How does a helical minibinder grip a site that mixes exposed backbone, charged side chains and aromatic rings? That is the problem posed by acylphosphatase from Actinomyces graevenitzii, where a glycine-rich loop lies among arginines, tyrosines and a tryptophan. Covering the rings can be favorable, but any polar group buried along with them needs a partner to replace the water it loses.

Target sequence: MRGIHAYISGRVQGVGFRYSCHQEALKYQLSGSVRNLDDGRVEVWAAGDSALMARFITWLGHGPRWAHVTDVELRELSQVQTELLRRQGEFKYGN

Starting binder sequence: GIEELIRALRRYLRDPRAPVRFTLREEDGEVREYDFNMREVSPDSPEMRELVEALDRARRRAKRQARTPEERRLYRRFSQLNDQFLYAVANR

The two are predicted to dock like this:
């Protein structure tokens, strides 16, 4: 099990990133959330299987068709934080 | 306005054969009309870029102008619907 907190930079808002991210997370059975930040970045929290998480992180570096990702700032979560996200039992789609 | 945009995007999501039509009052005061025949607009086309850009301008303006809780709810609805729409177009 892995948990991550990520900030995605580039042309990542207004291009379908959040909805696509939600669909990818469901495909990999991840719990967490995605939302737009006021500074133009996208924020992602995710927890789940380590192998599926690796695929999800690869996807975050590319995004959907009209996105242009320039940076992914990624932090590993503690075991406690990861378990709290797992107990949420869903992947939330935000603002 | 943004309600017209919401209706236009919802129509496409219900029926992908429908055109995407809307009118925007731009920052320069000009009223621009958009009419996209989505059956003929490929994801890589200049027309698709124009549509994505127009929707993004409208989204950013709606965010700046939302003051009341109702306006913020309407902005969020449009913002989420725009993401759904682009996902649907990319995966058709």

The 92-residue binder meets this site with helix 2, helix 3 and the loop leading into helix 2. Each variant is made from the running best and compared with it. All structures and binding effects described here are computed, and none has been measured.

What does R39E do, reversing a charge in a binder loop?

Prediction: The modelled interaction stays about the same. Neither arginine nor glutamate keeps a steady contact with the target from this position, which may be why the sign of the charge matters little. The starting design remains the running best.

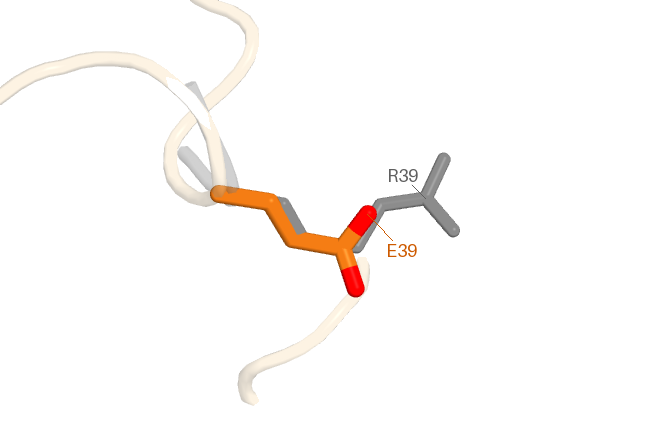
Binder substitution R39E, with the old side chain in gray and the new one in orange; target residues, blue in these close-ups, are too distant to appear here. Each close-up shows one of several predicted models, with close polar atoms joined by dashes; the text counts only contacts that most of the models share.

What about the opposite reversal, E71R, in binder helix 3?

Prediction: This variant scores below the starting design and is dropped. Position 71 has no lasting contact with the target before or after the substitution, so the contacts do not explain the loss.

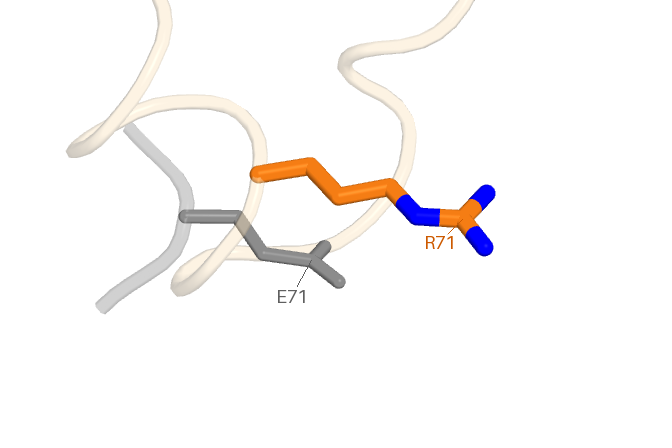
Binder substitution E71R, with no target residue near enough to draw.

How does Q84A fare, trimming a helix 3 glutamine to a methyl group?

Prediction: It comes out roughly level with the running best. Glutamine rests against target Y19, and alanine still touches that residue, which suggests that the glutamine amide adds little here. The substitution is not carried forward.

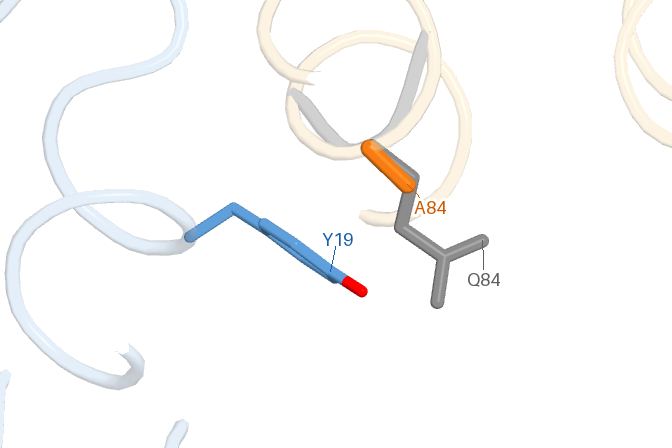
Binder substitution Q84A beside target Y19.

What happens when V89I adds a carbon near the end of helix 3?

Prediction: The substitution is predicted to weaken binding. Both valine and isoleucine lie against target W66, and binder L86 gains a contact with target G16. The larger side chain may fit less comfortably beside the tryptophan, although the contacts show no clear cause. V89 stays.

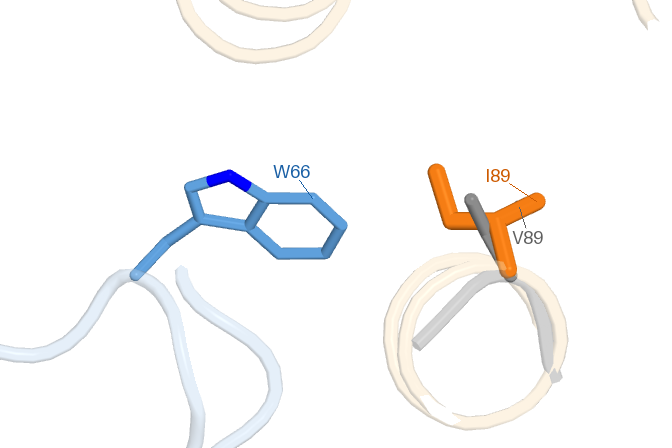
Binder substitution V89I next to target W66.

What follows from K63L, which puts a nonpolar side chain in place of a helix 2 lysine?

Prediction: Computed binding is essentially unchanged. The lysine forms a salt bridge with target D38, whereas leucine finds no steady partner; elsewhere, binder L86 picks up target G16. The bridge may be worth little, as is common for ion pairs exposed to water. The running best keeps K63.

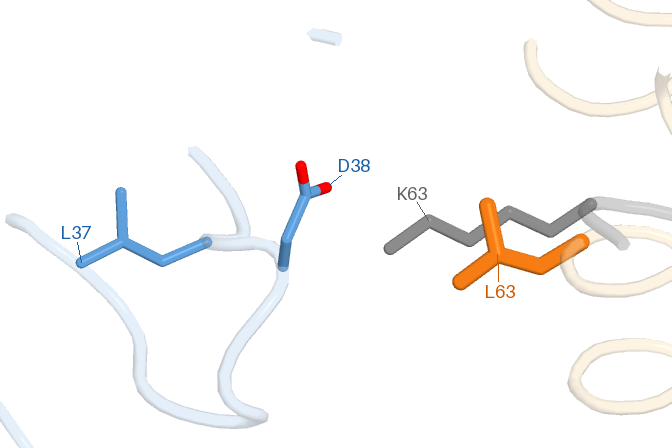
Binder substitution K63L with target L37 and D38.

How does the complex respond to S79K in helix 3?

Prediction: The modelled interaction gets much weaker. Binder S79 hydrogen-bonds to target R18 through both its backbone and its side chain, and with lysine there the binder cannot be placed reliably on the target. A long, positive side chain probably crowds and repels the arginine where a small hydroxyl suits it. Serine is retained.

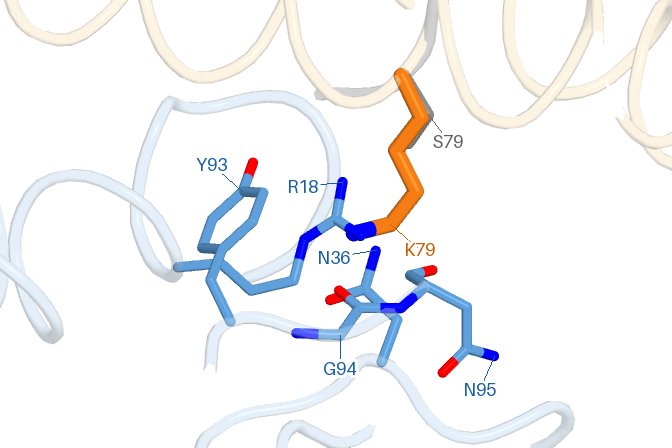
The S79K variant laid onto the earlier design's pose, with target R18, N36, Y93, G94 and N95.

What is the effect of L55Y, which brings an aromatic ring into helix 2?

Prediction: The variant comes out behind and is set aside. Neither residue engages the target steadily, though binder D83 gains a contact with target Y19, and binder L86 with target G16. Those additions do not account for the decline. One possibility is that tyrosine disturbs the binder's own packing.

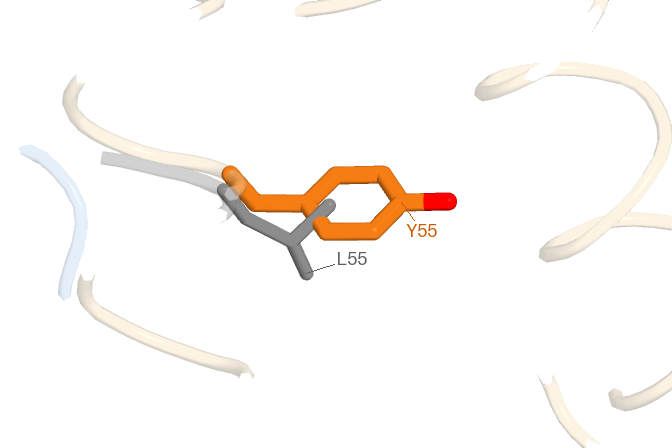
Binder substitution L55Y, with no target residue within drawing range.

And Q80H, exchanging an amide for an imidazole ring in helix 3?

Prediction: This substitution is predicted to strengthen binding. Like glutamine, histidine sits against target Y93 and hydrogen-bonds to it through the binder backbone. It also touches target N95 and forms hydrogen bonds to the backbone of target G94 and N95. A compact ring able to donate and accept hydrogen bonds plausibly suits this end of the target chain. Q80H enters the running best.

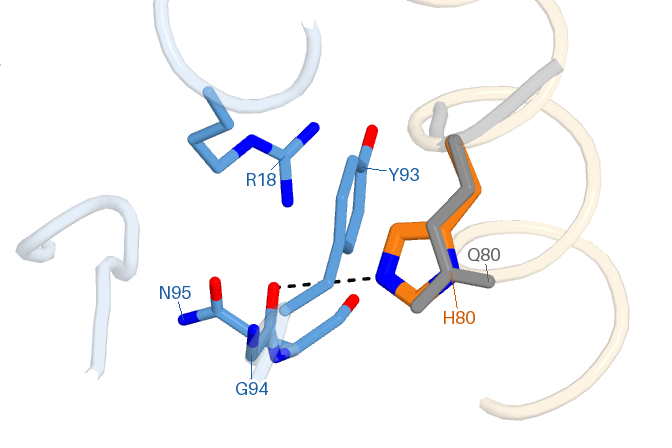
Binder substitution Q80H among target R18, Y93, G94 and N95.

What does D83I do, replacing a helix 3 carboxylate with a branched hydrocarbon?

Prediction: It scores far below the running best. Binder D83 nestles against target G16 and R18, hydrogen-bonds to the G16 backbone and to target Y93, and forms a salt bridge with R18. The isoleucine variant has no dependable bound arrangement. A hydrocarbon can neither accept hydrogen bonds nor balance the arginine's charge, which likely explains the loss. D83 is kept.

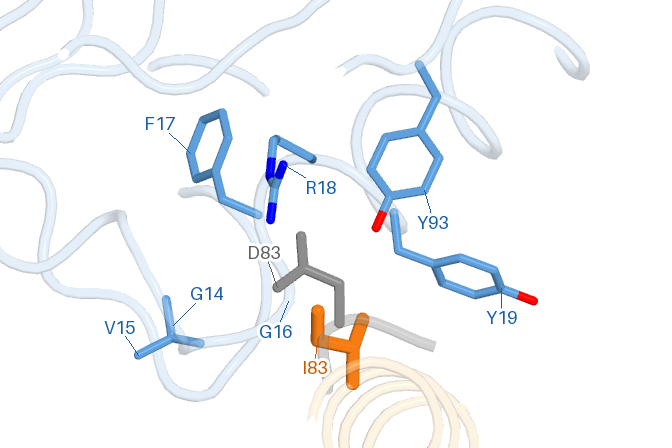
Binder substitution D83I with target G14 through Y19 and Y93.

How does Y87R fare, one turn farther along helix 3?

Prediction: It is predicted to destabilize the complex severely and is rejected. Binder Y87 lies across Y19, S20 and Q23 on a target helix, while the arginine variant's position on the target is uncertain. The broad ring probably supplies a fit that a flexible chain cannot, and added positive charge may be unwelcome near target R18.

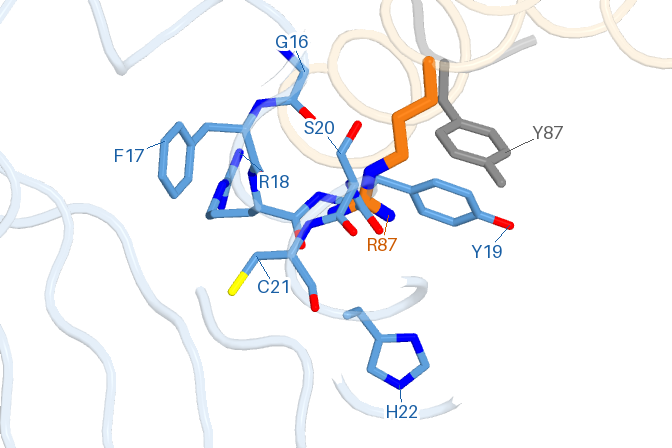
The Y87R variant superimposed on the earlier design's pose, with target G16 through H22.

What if binder position 83 is polar but neutral, as in D83Q?

Prediction: The variant falls far behind the running best. No trustworthy pose emerges, so it is unclear whether glutamine preserves any of aspartate's contacts with target G16, R18 and Y93. Since an amide can still form hydrogen bonds, the result suggests a need for aspartate's charge, its shorter reach, or both. Aspartate stays.

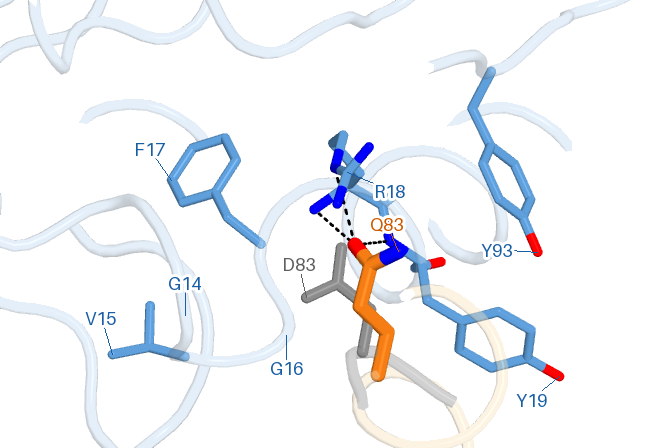
Binder substitution D83Q alongside target G14 through Y19 and Y93.

What comes of Q84M, which gives helix 3 a nonpolar side chain about as long as glutamine?

Prediction: The modelled interaction gets stronger. The partner is target Y19 both before and after, so any explanation rests on the quality of that contact. Methionine's flexible, sulfur-containing chain may cover the aromatic ring better than an amide does. That would also fit the level result for alanine, which is nonpolar but offers little surface. The running best is now Q80H+Q84M.

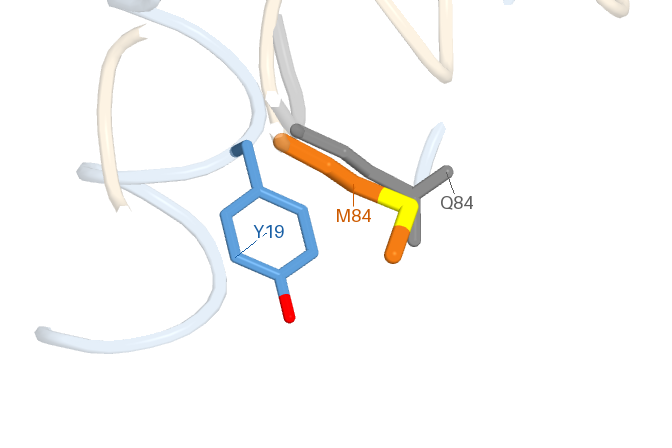
Binder substitution Q84M against target Y19.

What does a charge reversal in helix 2, R49E, bring?

Prediction: The variant comes out ahead. Binder R49 has no persistent target contact, whereas E49 forms a salt bridge with target R11. Charge pairing could help, but so could simply removing the arginine, and this comparison cannot separate the two. The running best becomes R49E+Q80H+Q84M.

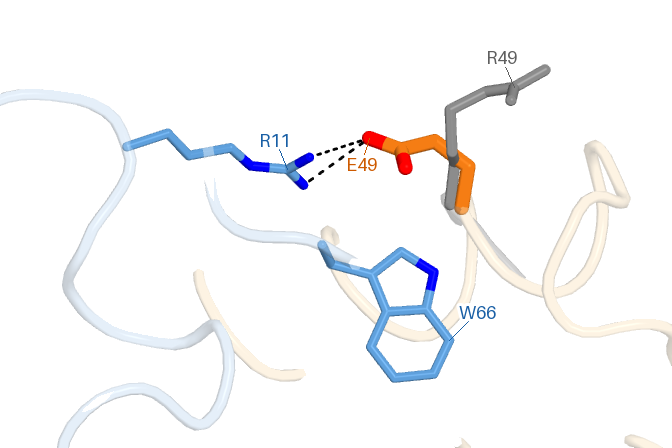
Binder substitution R49E with target R11 and W66.

What happens when E49K makes that same position positive again?

Prediction: Modelled binding hardly moves. The salt bridge with target R11 disappears, and lysine makes no steady contact in its place. The bridge is therefore unlikely to be the main reason that glutamate scores above arginine. Something particular to arginine may be unfavorable here, though the contacts do not reveal what. E49 remains in the running best.

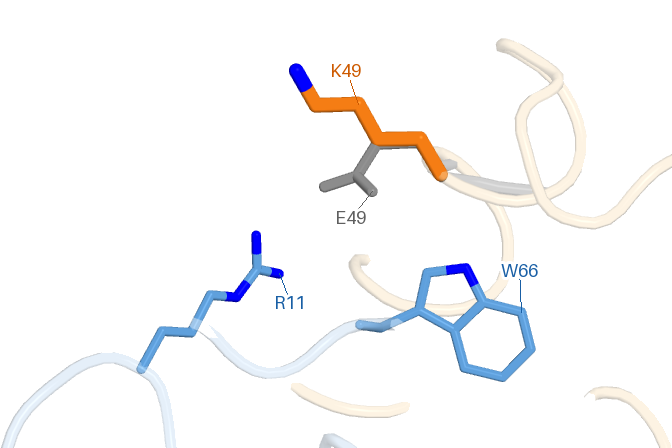
Binder substitution E49K near target R11 and W66.

How does D83Q behave in a binder that now also carries E49 and M84?

Prediction: It is again predicted to weaken binding greatly. This time there is a pose to inspect: glutamine touches target G16, R18 and Y19 and hydrogen-bonds to the backbone of R18 and Y19. Missing are aspartate's salt bridge with R18 and its hydrogen bonds to the G16 backbone and target Y93.

Other contacts shift too. Binder D56 replaces binder R59 against target G14, binder H80 gains a contact with target Y19 and a hydrogen bond to Y93, and binder R76 leaves target N95. The new contacts apparently cannot make up for a well-placed carboxylate, and D83 is retained.

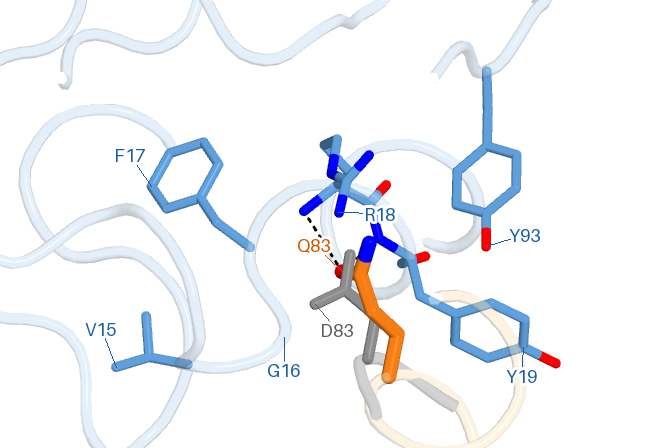
Binder substitution D83Q with target V15 through Y19 and Y93.

What is the result of L86A, shortening a nonpolar side chain in helix 3?

Prediction: The modelled interaction becomes far weaker, so leucine stays. Alanine still touches leucine's partners, target V15 and W66, but binder P43 loses its contact with target R65 and its backbone hydrogen bond to W66. New hydrogen bonds run from the binder S79 backbone to target R18, and from binder D83 to the backbone of target F17 and Y19. Leucine's bulk probably fills space beside V15 and W66, and may help seat the binder so that its loop can reach the target.

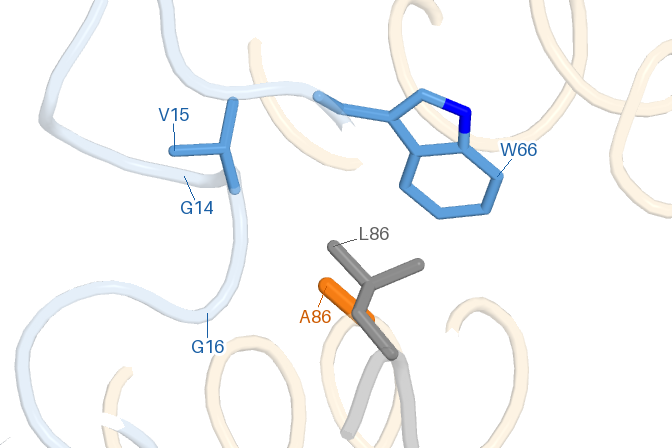
Binder substitution L86A with target G14, V15, G16 and W66.

Which design is best overall?

Prediction: R49E+Q80H+Q84M scores far above the starting design, and its interface is modelled with confidence.

Final binder sequence: GIEELIRALRRYLRDPRAPVRFTLREEDGEVREYDFNMREVSPDSPEMEELVEALDRARRRAKRQARTPEERRLYRRFSHLNDMFLYAVANR

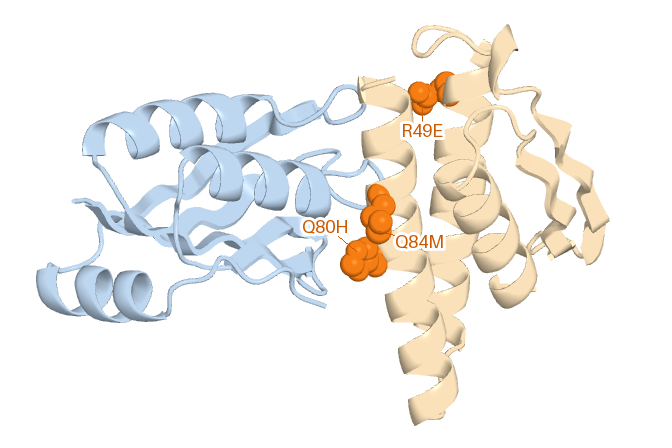
The whole final complex, with the target in pale blue, the binder in pale orange and the side chains that differ from the start as orange spheres.

What does this target want from a binder?

The predictions favor an interface carried by binder helix 3, with a polar center and closely fitted packing around it. At the center, they favor aspartate at binder position 83, pairing with target R18 and the G16 backbone, and a small serine at 79 that also meets R18. Around these, they favor leucine at 86 against target V15 and W66, tyrosine at 87 across target Y19, S20 and Q23, and valine over isoleucine at 89.

Predicted binding improves with methionine at binder position 84 against target Y19, and with histidine at 80 beside target Y93. The histidine's hydrogen bonds to the end of the target chain are absent from the final model, so their role is uncertain. At binder position 49, glutamate is favored over arginine, yet lysine does about as well. The salt bridges from binder E49 and K63 each appear dispensable.

The changes to avoid, according to the predictions, are replacing binder D83 with a neutral residue, putting a long positive side chain at 79 or 87, and cutting L86 down to alanine. Positions without steady target contacts also call for care, since E71R and L55Y each weaken the modelled interaction.